The target was a glycoside hydrolase family 55 protein from Pseudomonas.

Target sequence: MIFNVKDFGAVGDGVTDDTAAMQACIDAAAAAGGGTVFVPTGTFIVSAGEEPSDGCLMLKSNVYMEGAGAGKTTVKVADGTDTKITGVIRSAYGEETHDFGLSNLTIDGNRDNTTGKIDGWFNGYIPGKDGHDSNVTLSGVEIKDCSGYGFDPH

Starting minibinder sequence: MEKEKIFLKLSYEDGENRFFLRAGFTEDGDLVFHVNLKSPNISLSFVIRFKVEKDPKEVYKVIAASISDYFKDAEEILEKSGIRPEDFKF

Backbone model:
Amino acid sequence: MIFNVKDFGAVGDGVTDDTAAMQACIDAAAAAGGGTVFVPTGTFIVSAGEEPSDGCLMLKSNVYMEGAGAGKTTVKVADGTDTKITGVIRSAYGEETHDFGLSNLTIDGNRDNTTGKIDGWFNGYIPGKDGHDSNVTLSGVEIKDCSGYGFDPH
Amino acid sequence: MEKEKIFLKLSYEDGENRFFLRAGFTEDGDLVFHVNLKSPNISLSFVIRFKVEKDPKEVYKVIAASISDYFKDAEEILEKSGIRPEDFKF
């Protein structure tokens, strides 16, 4: 089942804060038992939660977020962000998230217009270390302009 | 298709995990990593793009930091692989 973020109020115009709308779409897909969250072509601005581990968008089990292609769909951190973000798009800290992933989009940490340490992705599985996320897939993802070097799987 | 000058290829395996990193610079001066990681529970194929100073020591830091997201001793892996900042050709 496909859930389009624009049906949940996301705009993708590079200026509107789409965080709440996109998260509502993710949550709806999870509540339906899983599915695809489709993010069309555009630039979707996201803002940080209260804690670094809140990230901007939280993926959930059985939910796959898919864009229209790296360079075509961009999820970009809001200008003026001055907080640490331990994953712009991420899974929950401290509990298992399973059978989920991200594909065909760009995460833009907006380094030139932010001052926080920003990592592009986080999940709770780390190869060769203890982890608790399972069946994690990233494909066709670009991570750019992250001051925290872009990617932090755990 | 963006033109890149690759200056580093790293392959690392530890039992269940296979890791491959290609690092290069675009004509526009961006540092680009092509990352592939395969393990029983994770399948990652992605590109990381950085705006960093084109300086061997700064680039080495970024490479080490990126590897440490996957493996706990990134500098040991780089040293055992014979990778040193003075050997970078860009």

Every structure and every statement about binding here came from computation, not from experiment.

The first step combined N41D and V47L in the binder, and predicted binding was about the same. Like the asparagine, loop residue D41 lay against target Y125 and S134 and made backbone hydrogen bonds with N135 and V136. L47, in the binder's fourth strand, kept its backbone bonds to target V141 and I143 and added contact with E142, while binder F71 reached target P127. Both positions paired through the main chain, which may explain their tolerance. The starting design remained the parent sequence, the best so far and the basis for the next step.

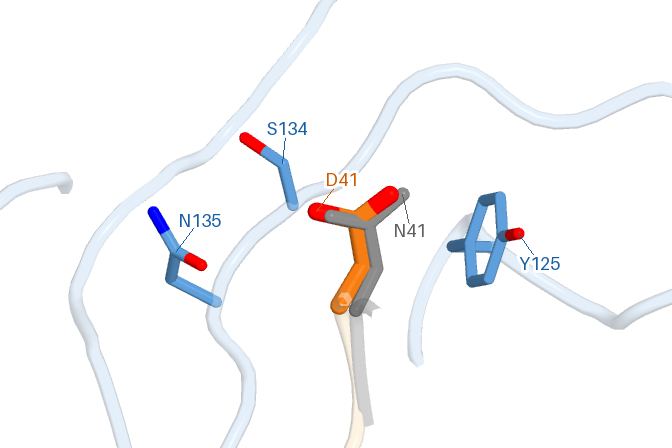
N41D beside target Y125, S134 and N135, with the old side chain in gray, the new one in orange and target residues in blue. Dashes in these pictures mark polar contacts in a single prediction; the text follows the consensus of the predictions, so the two can differ.

Step 2 introduced I48R and S66Y, giving a far poorer predicted binder. Binder I48, in the fourth strand, had rested against target I143, whereas S66, in the first helix, had no consistent contact. The variant could not be placed reliably on the target and was dropped. A charge beside hydrophobic I143 was a plausible cause, although the bulky tyrosine may also have contributed.

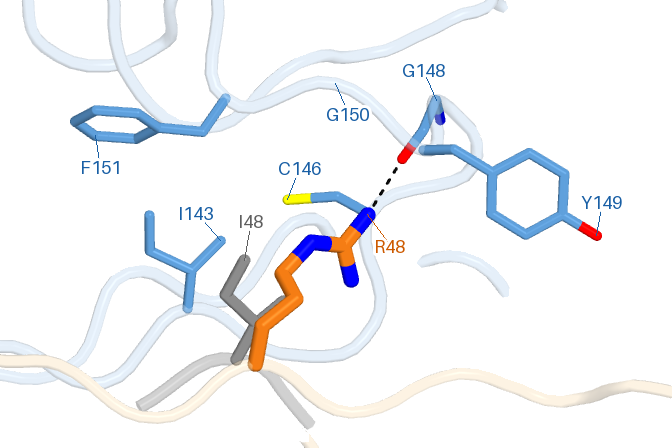
I48R with target I143, C146, Y149 and F151.

In step 3, A65R alone made predicted binding weaker. The small alanine in the binder's first helix had sat against target Y149, and with arginine the model found no dependable binding arrangement. The long, charged side chain apparently fitted poorly in this version of the interface, and the parent sequence was kept.

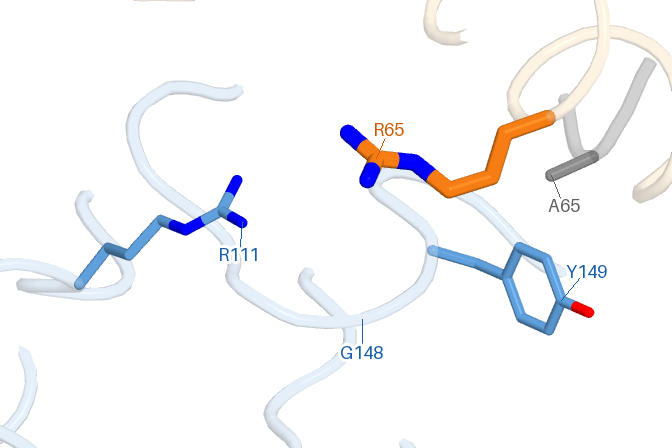
A65R with target R111, G148 and Y149.

Step 4 paired R49E with D69G, and the design ranked higher. Binder position 49, in the fourth strand, kept its backbone bond to target I143 and its contact with K144, but exchanged a salt bridge to E142 for a like charge near D145. In the helix, D69 had touched target F151 while lying close to acidic D152; glycine only grazed I126, F151 and P153. Relief of that repulsion may have outweighed the lost salt bridge, though neither substitution was tested alone. Both entered the parent sequence.

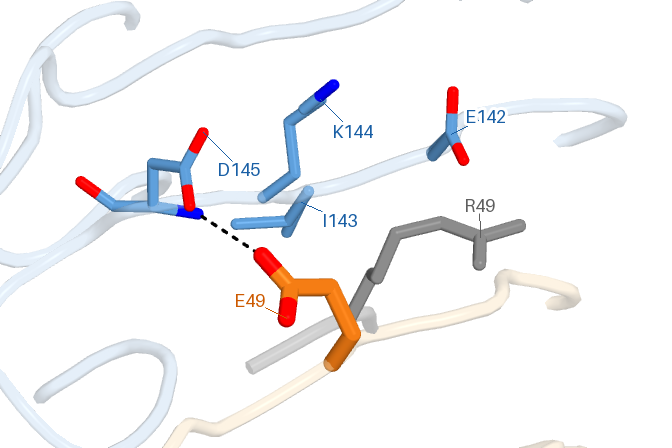
R49E with target E142, I143, K144 and D145.

L44F and Y70L, in step 5, left the ranking essentially unchanged. Binder L44, in the fourth strand, had contacted target L138 and F151, whereas phenylalanine spread across W121, V136, T137, L138 and P153. In the helix, L70 retained the tyrosine's contact with target F151 and added P153. However, binder N41 and I42 lost target Y125, and I42 also lost V136, so gains and losses may have cancelled. Neither substitution was retained.

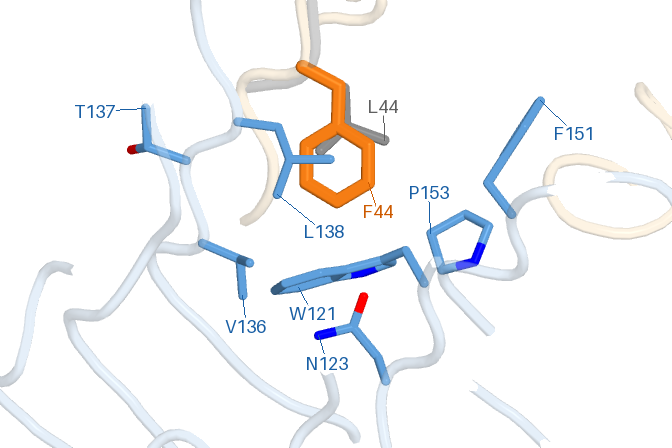
L44F with target W121, V136, L138, F151 and P153.

With I48Y and F71V in step 6, the design was much less likely to bind, by the model. Binder I48 had fitted against target I143 and G150, and loop residue F71 against P127, but the variant gave no credible complex and was set aside. A rigid ring may have crowded position 48, or valine may have been too short to replace F71.

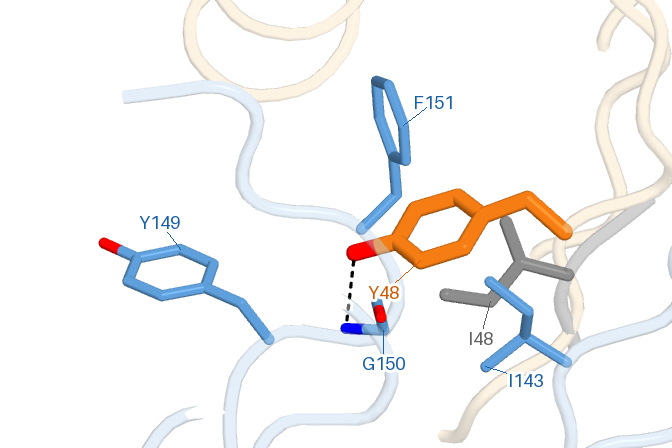
I48Y with target I143, Y149, G150 and F151.

Step 7 combined N41D with Y70P, and predicted binding was far weaker. Binder N41 had engaged target Y125 and S134 through V136, and Y70 had lain against F151; now the binder's placement was uncertain altogether. Because N41D had been tolerated in step 1, the likelier cause was proline, which lacks a backbone amide hydrogen and can disrupt a helix. The parent sequence stood.

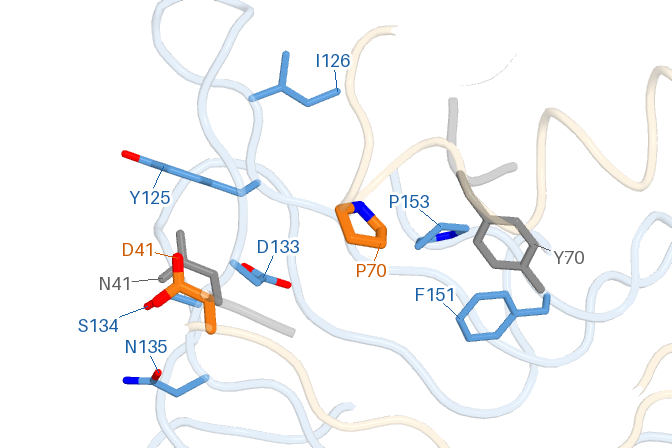
N41D and Y70P with target Y125, S134, N135, F151 and P153.

Step 8 made four substitutions, L37Y, L44A, S45T and E49R, and produced a far better predicted binder. The binder shifted on the target. In its third strand, L37 had touched target P127, whereas Y37 lay against F151 and P153. A44 kept the leucine's contact with target F151 but had less hold on L138, and T45 kept the backbone bond to L138 while losing that to G140. R49 restored the salt bridge with target E142 and added a backbone bond to D145.

Elsewhere, binder I42 and Y70 gained target P153, N41 and I42 left Y125, and F46 left L138. The smaller residue at 44 may have let the tyrosine settle on the hydrophobic patch around target F151, but the individual contributions were not separated. This variant became the parent sequence.

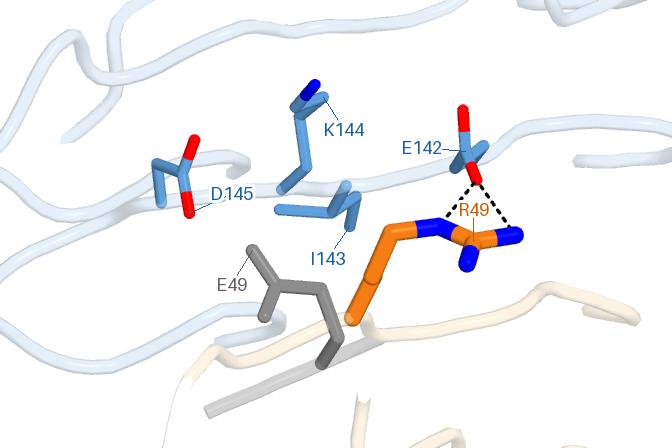
E49R with target E142, I143, K144 and D145.

After I48M alone in step 9, the design was expected to be a stronger binder. In the shifted complex, isoleucine had only brushed target I143, G150 and F151, while methionine settled against G150. Its flexible, unbranched chain probably reached the backbone surface that a glycine leaves exposed. M48 was carried forward.

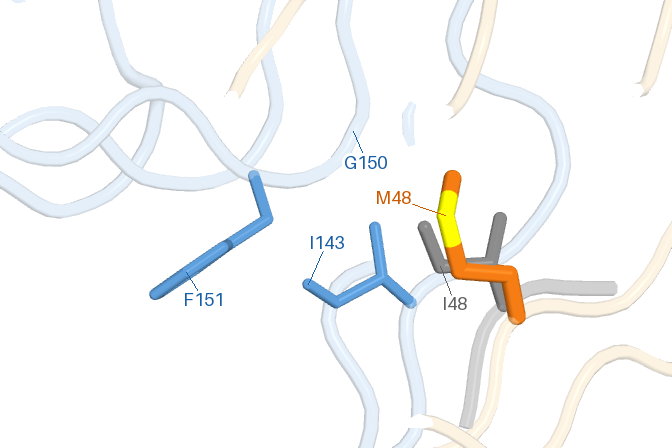
I48M with target I143, G150 and F151.

Step 10, A44L with G69L, ranked far lower. L44 added target P153 to the alanine's contacts with L138 and F151, and L69 pressed on F151, which glycine had scarcely reached. Binder M48 and A65 also gained contacts, but Y37 lost target F151 and P153, and I42 lost P153. The leucines seemed to displace more useful packing than they supplied, and neither was kept.

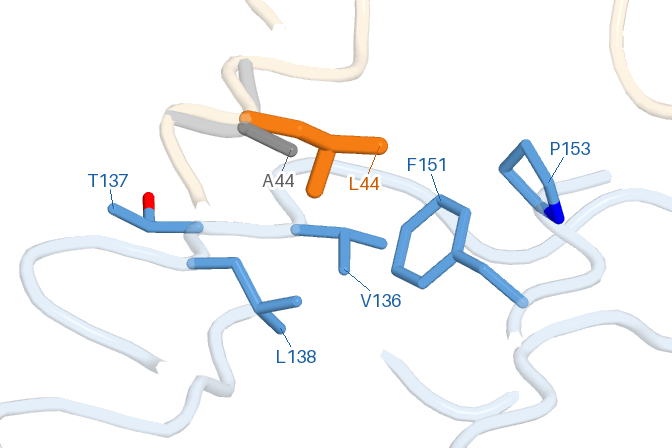
A44L with target V136, L138, F151 and P153.

S68Y and G69S followed in step 11, and predicted binding was weaker. Both helix positions went from glancing contact to closer packing against target Y149, and S69 formed a hydrogen bond to the backbone of F151. Binder N41 gained target D133, while A44 lost L138. These contacts did not readily explain the decline. The parent sequence was unchanged.

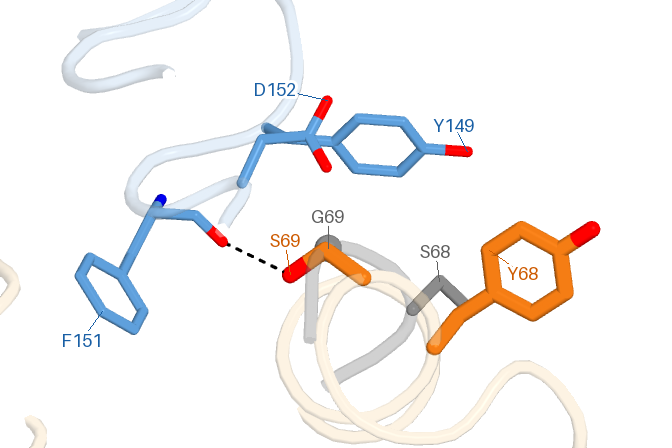
G69S and S68Y with target Y149, F151 and D152.

Step 12 introduced F50N and A65K, making the design more likely to bind, by the model. Position 50, in the binder's fourth strand, remained peripheral: phenylalanine had skimmed target D145, and asparagine skimmed R111, D145 and C146. K65 replaced the alanine's faint contact with target Y149 by a hydrogen bond to the S147 backbone and packing against G148. Polar side chains may have suited this target loop, and both passed into the parent sequence.

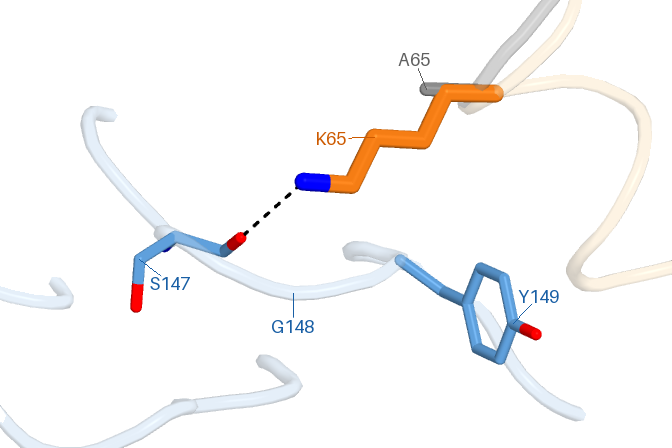
A65K with target S147, G148 and Y149.

In step 13, K65S left predicted binding much as it was. Serine gave up the lysine's contacts with target S147 and G148 and lay just within reach of Y149. The lysine's hydrogen bond therefore appeared dispensable, a reason not to credit it with the preceding gain. The parent sequence kept K65.

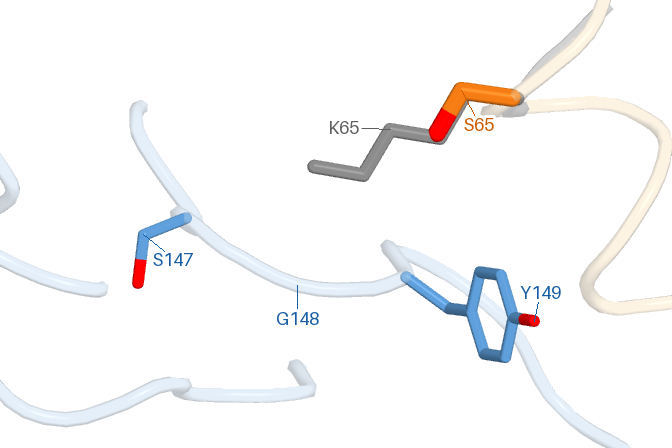
K65S with target S147, G148 and Y149.

Step 14 combined S43A and K65R and ranked about level with the parent sequence, which was retained. In the fourth strand, A43 made the same backbone bonds to target V136 and L138 as serine, suggesting that the hydroxyl was unnecessary. R65 lost the lysine's hydrogen bond and lay loosely beside target S147, G148 and Y149. Arginine here had lowered the ranking in step 3, so its effect presumably depended on the surrounding sequence or the binder's orientation.

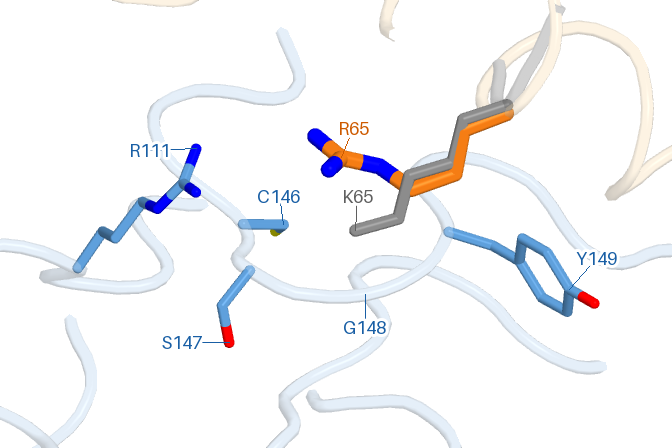
K65R with target R111, S147, G148 and Y149.

R49S, the sole substitution in step 15, gave a poorer predicted binder. Serine preserved the backbone bonds to target I143 and D145, and binder F46 gained contact with I143. However, a hydrogen bond replaced the salt bridge to target E142, and packing against E142 and K144 disappeared. Arginine's charge and length probably both helped, which also suggested that step 4 had improved despite R49E. R49 stayed.

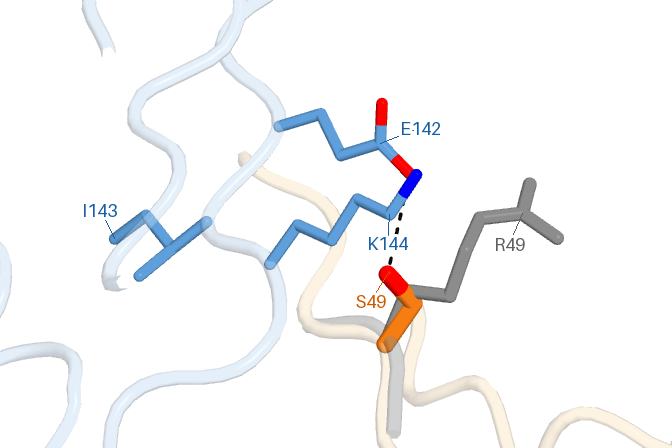
R49S with target E142, I143 and K144.

With N41M and A44T in step 16, the design was expected to be a much weaker binder. M41 kept its backbone pairing but lost the asparagine's hydrogen bond to target D133 and its packing against D133 and S134. T44 contacted target L138 as well as F151, and binder K65 gained Y149. As in step 10, however, Y37 came away from target F151 and P153, and I42 from P153. Even threonine may have been too large at 44, although the loop changes could also have mattered. Both substitutions were discarded.

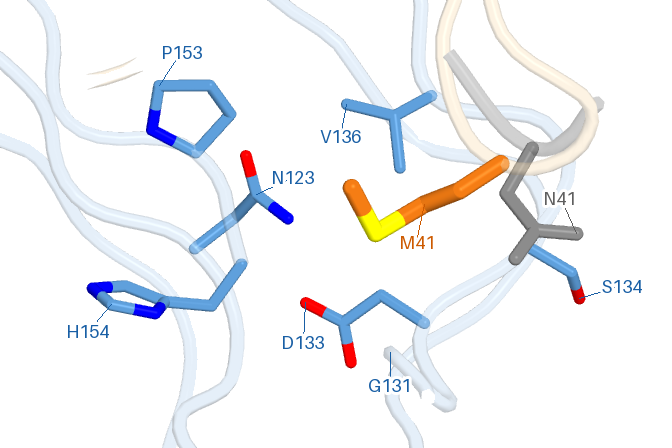
N41M with target G131, D133, S134 and V136.

Step 17 tested A44M with M48L, and the variant ranked far below the parent sequence. M44 extended beyond target F151 to V136, L138 and P153, and L48 traded G150 for I143 and F151. Binder N50 gained hydrogen bonds to target R111 and C146 and contact with D145. Yet Y37 and I42 again lost their hold on the F151 and P153 patch. This recurring loss implicated bulk at position 44, although each enlargement had come with a second substitution. The variant was not kept.

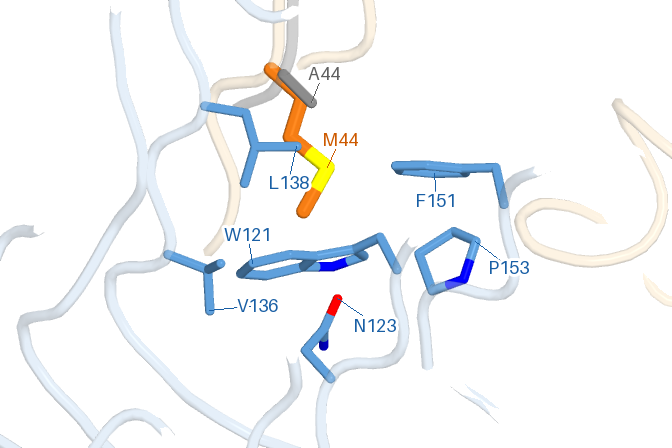
A44M with target V136, L138, F151 and P153.

In step 18, F46D alone made predicted binding far weaker. From the binder's fourth strand, phenylalanine had bridged target V141 and F151, whereas aspartate reached only V141. Binder Y37 also lost target F151, and R49 lost its packing against E142. The likely cost was the removal of an aromatic ring together with the placement of a charge on a hydrophobic surface. F46 was retained.

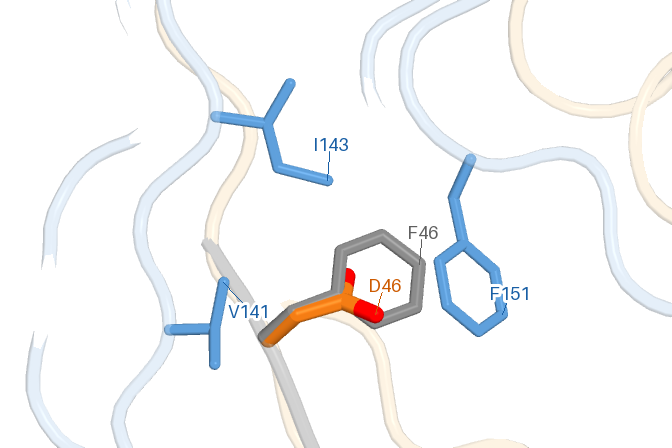
F46D with target V141, I143 and F151.

The best design overall was the parent sequence established in step 12, carrying L37Y, L44A, S45T, I48M, F50N, A65K and D69G. It ranked far higher than the start, and its interface was predicted with confidence.

Final sequence: MEKEKIFLKLSYEDGENRFFLRAGFTEDGDLVFHVNYKSPNISATFVMRNKVEKDPKEVYKVIAKSISGYFKDAEEILEKSGIRPEDFKF

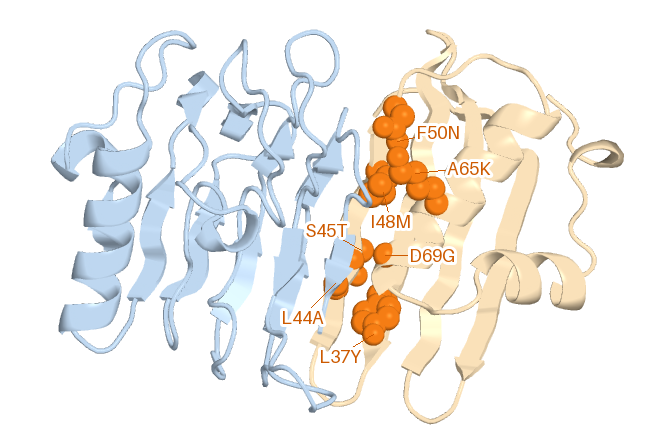
The whole final complex, with the target in pale blue, the binder in pale orange and side chains that differ from the start as orange spheres.

For this target, the predictions favored a binder whose residues 41 to 49 paired through the backbone with target N135 to D145, while its side chains covered the hydrophobic patch around target F151 and P153. The preferred cover was aromatic Y37, F46 and Y70 together with I42, alongside a small alanine at 44 and glycine at 69. Single substitutions gave the clearest support for phenylalanine at 46, flexible methionine at 48 and arginine at 49, opposite target E142. Asparagine at 41 supplied polar contact with the target loop at D133, while binder positions 43, 47 and, in the later designs, 65 tolerated the changes tried.

The predictions disfavored an acidic residue at binder position 46 and a short one at 49. On the less certain evidence of paired substitutions, they also argued against arginine or tyrosine at 48, proline at 70, negative charge or added bulk at 69, and anything larger than alanine at 44 once Y37 was present. Added contacts were not favored when they came at the expense of the packing of Y37 and I42 on the target's hydrophobic patch.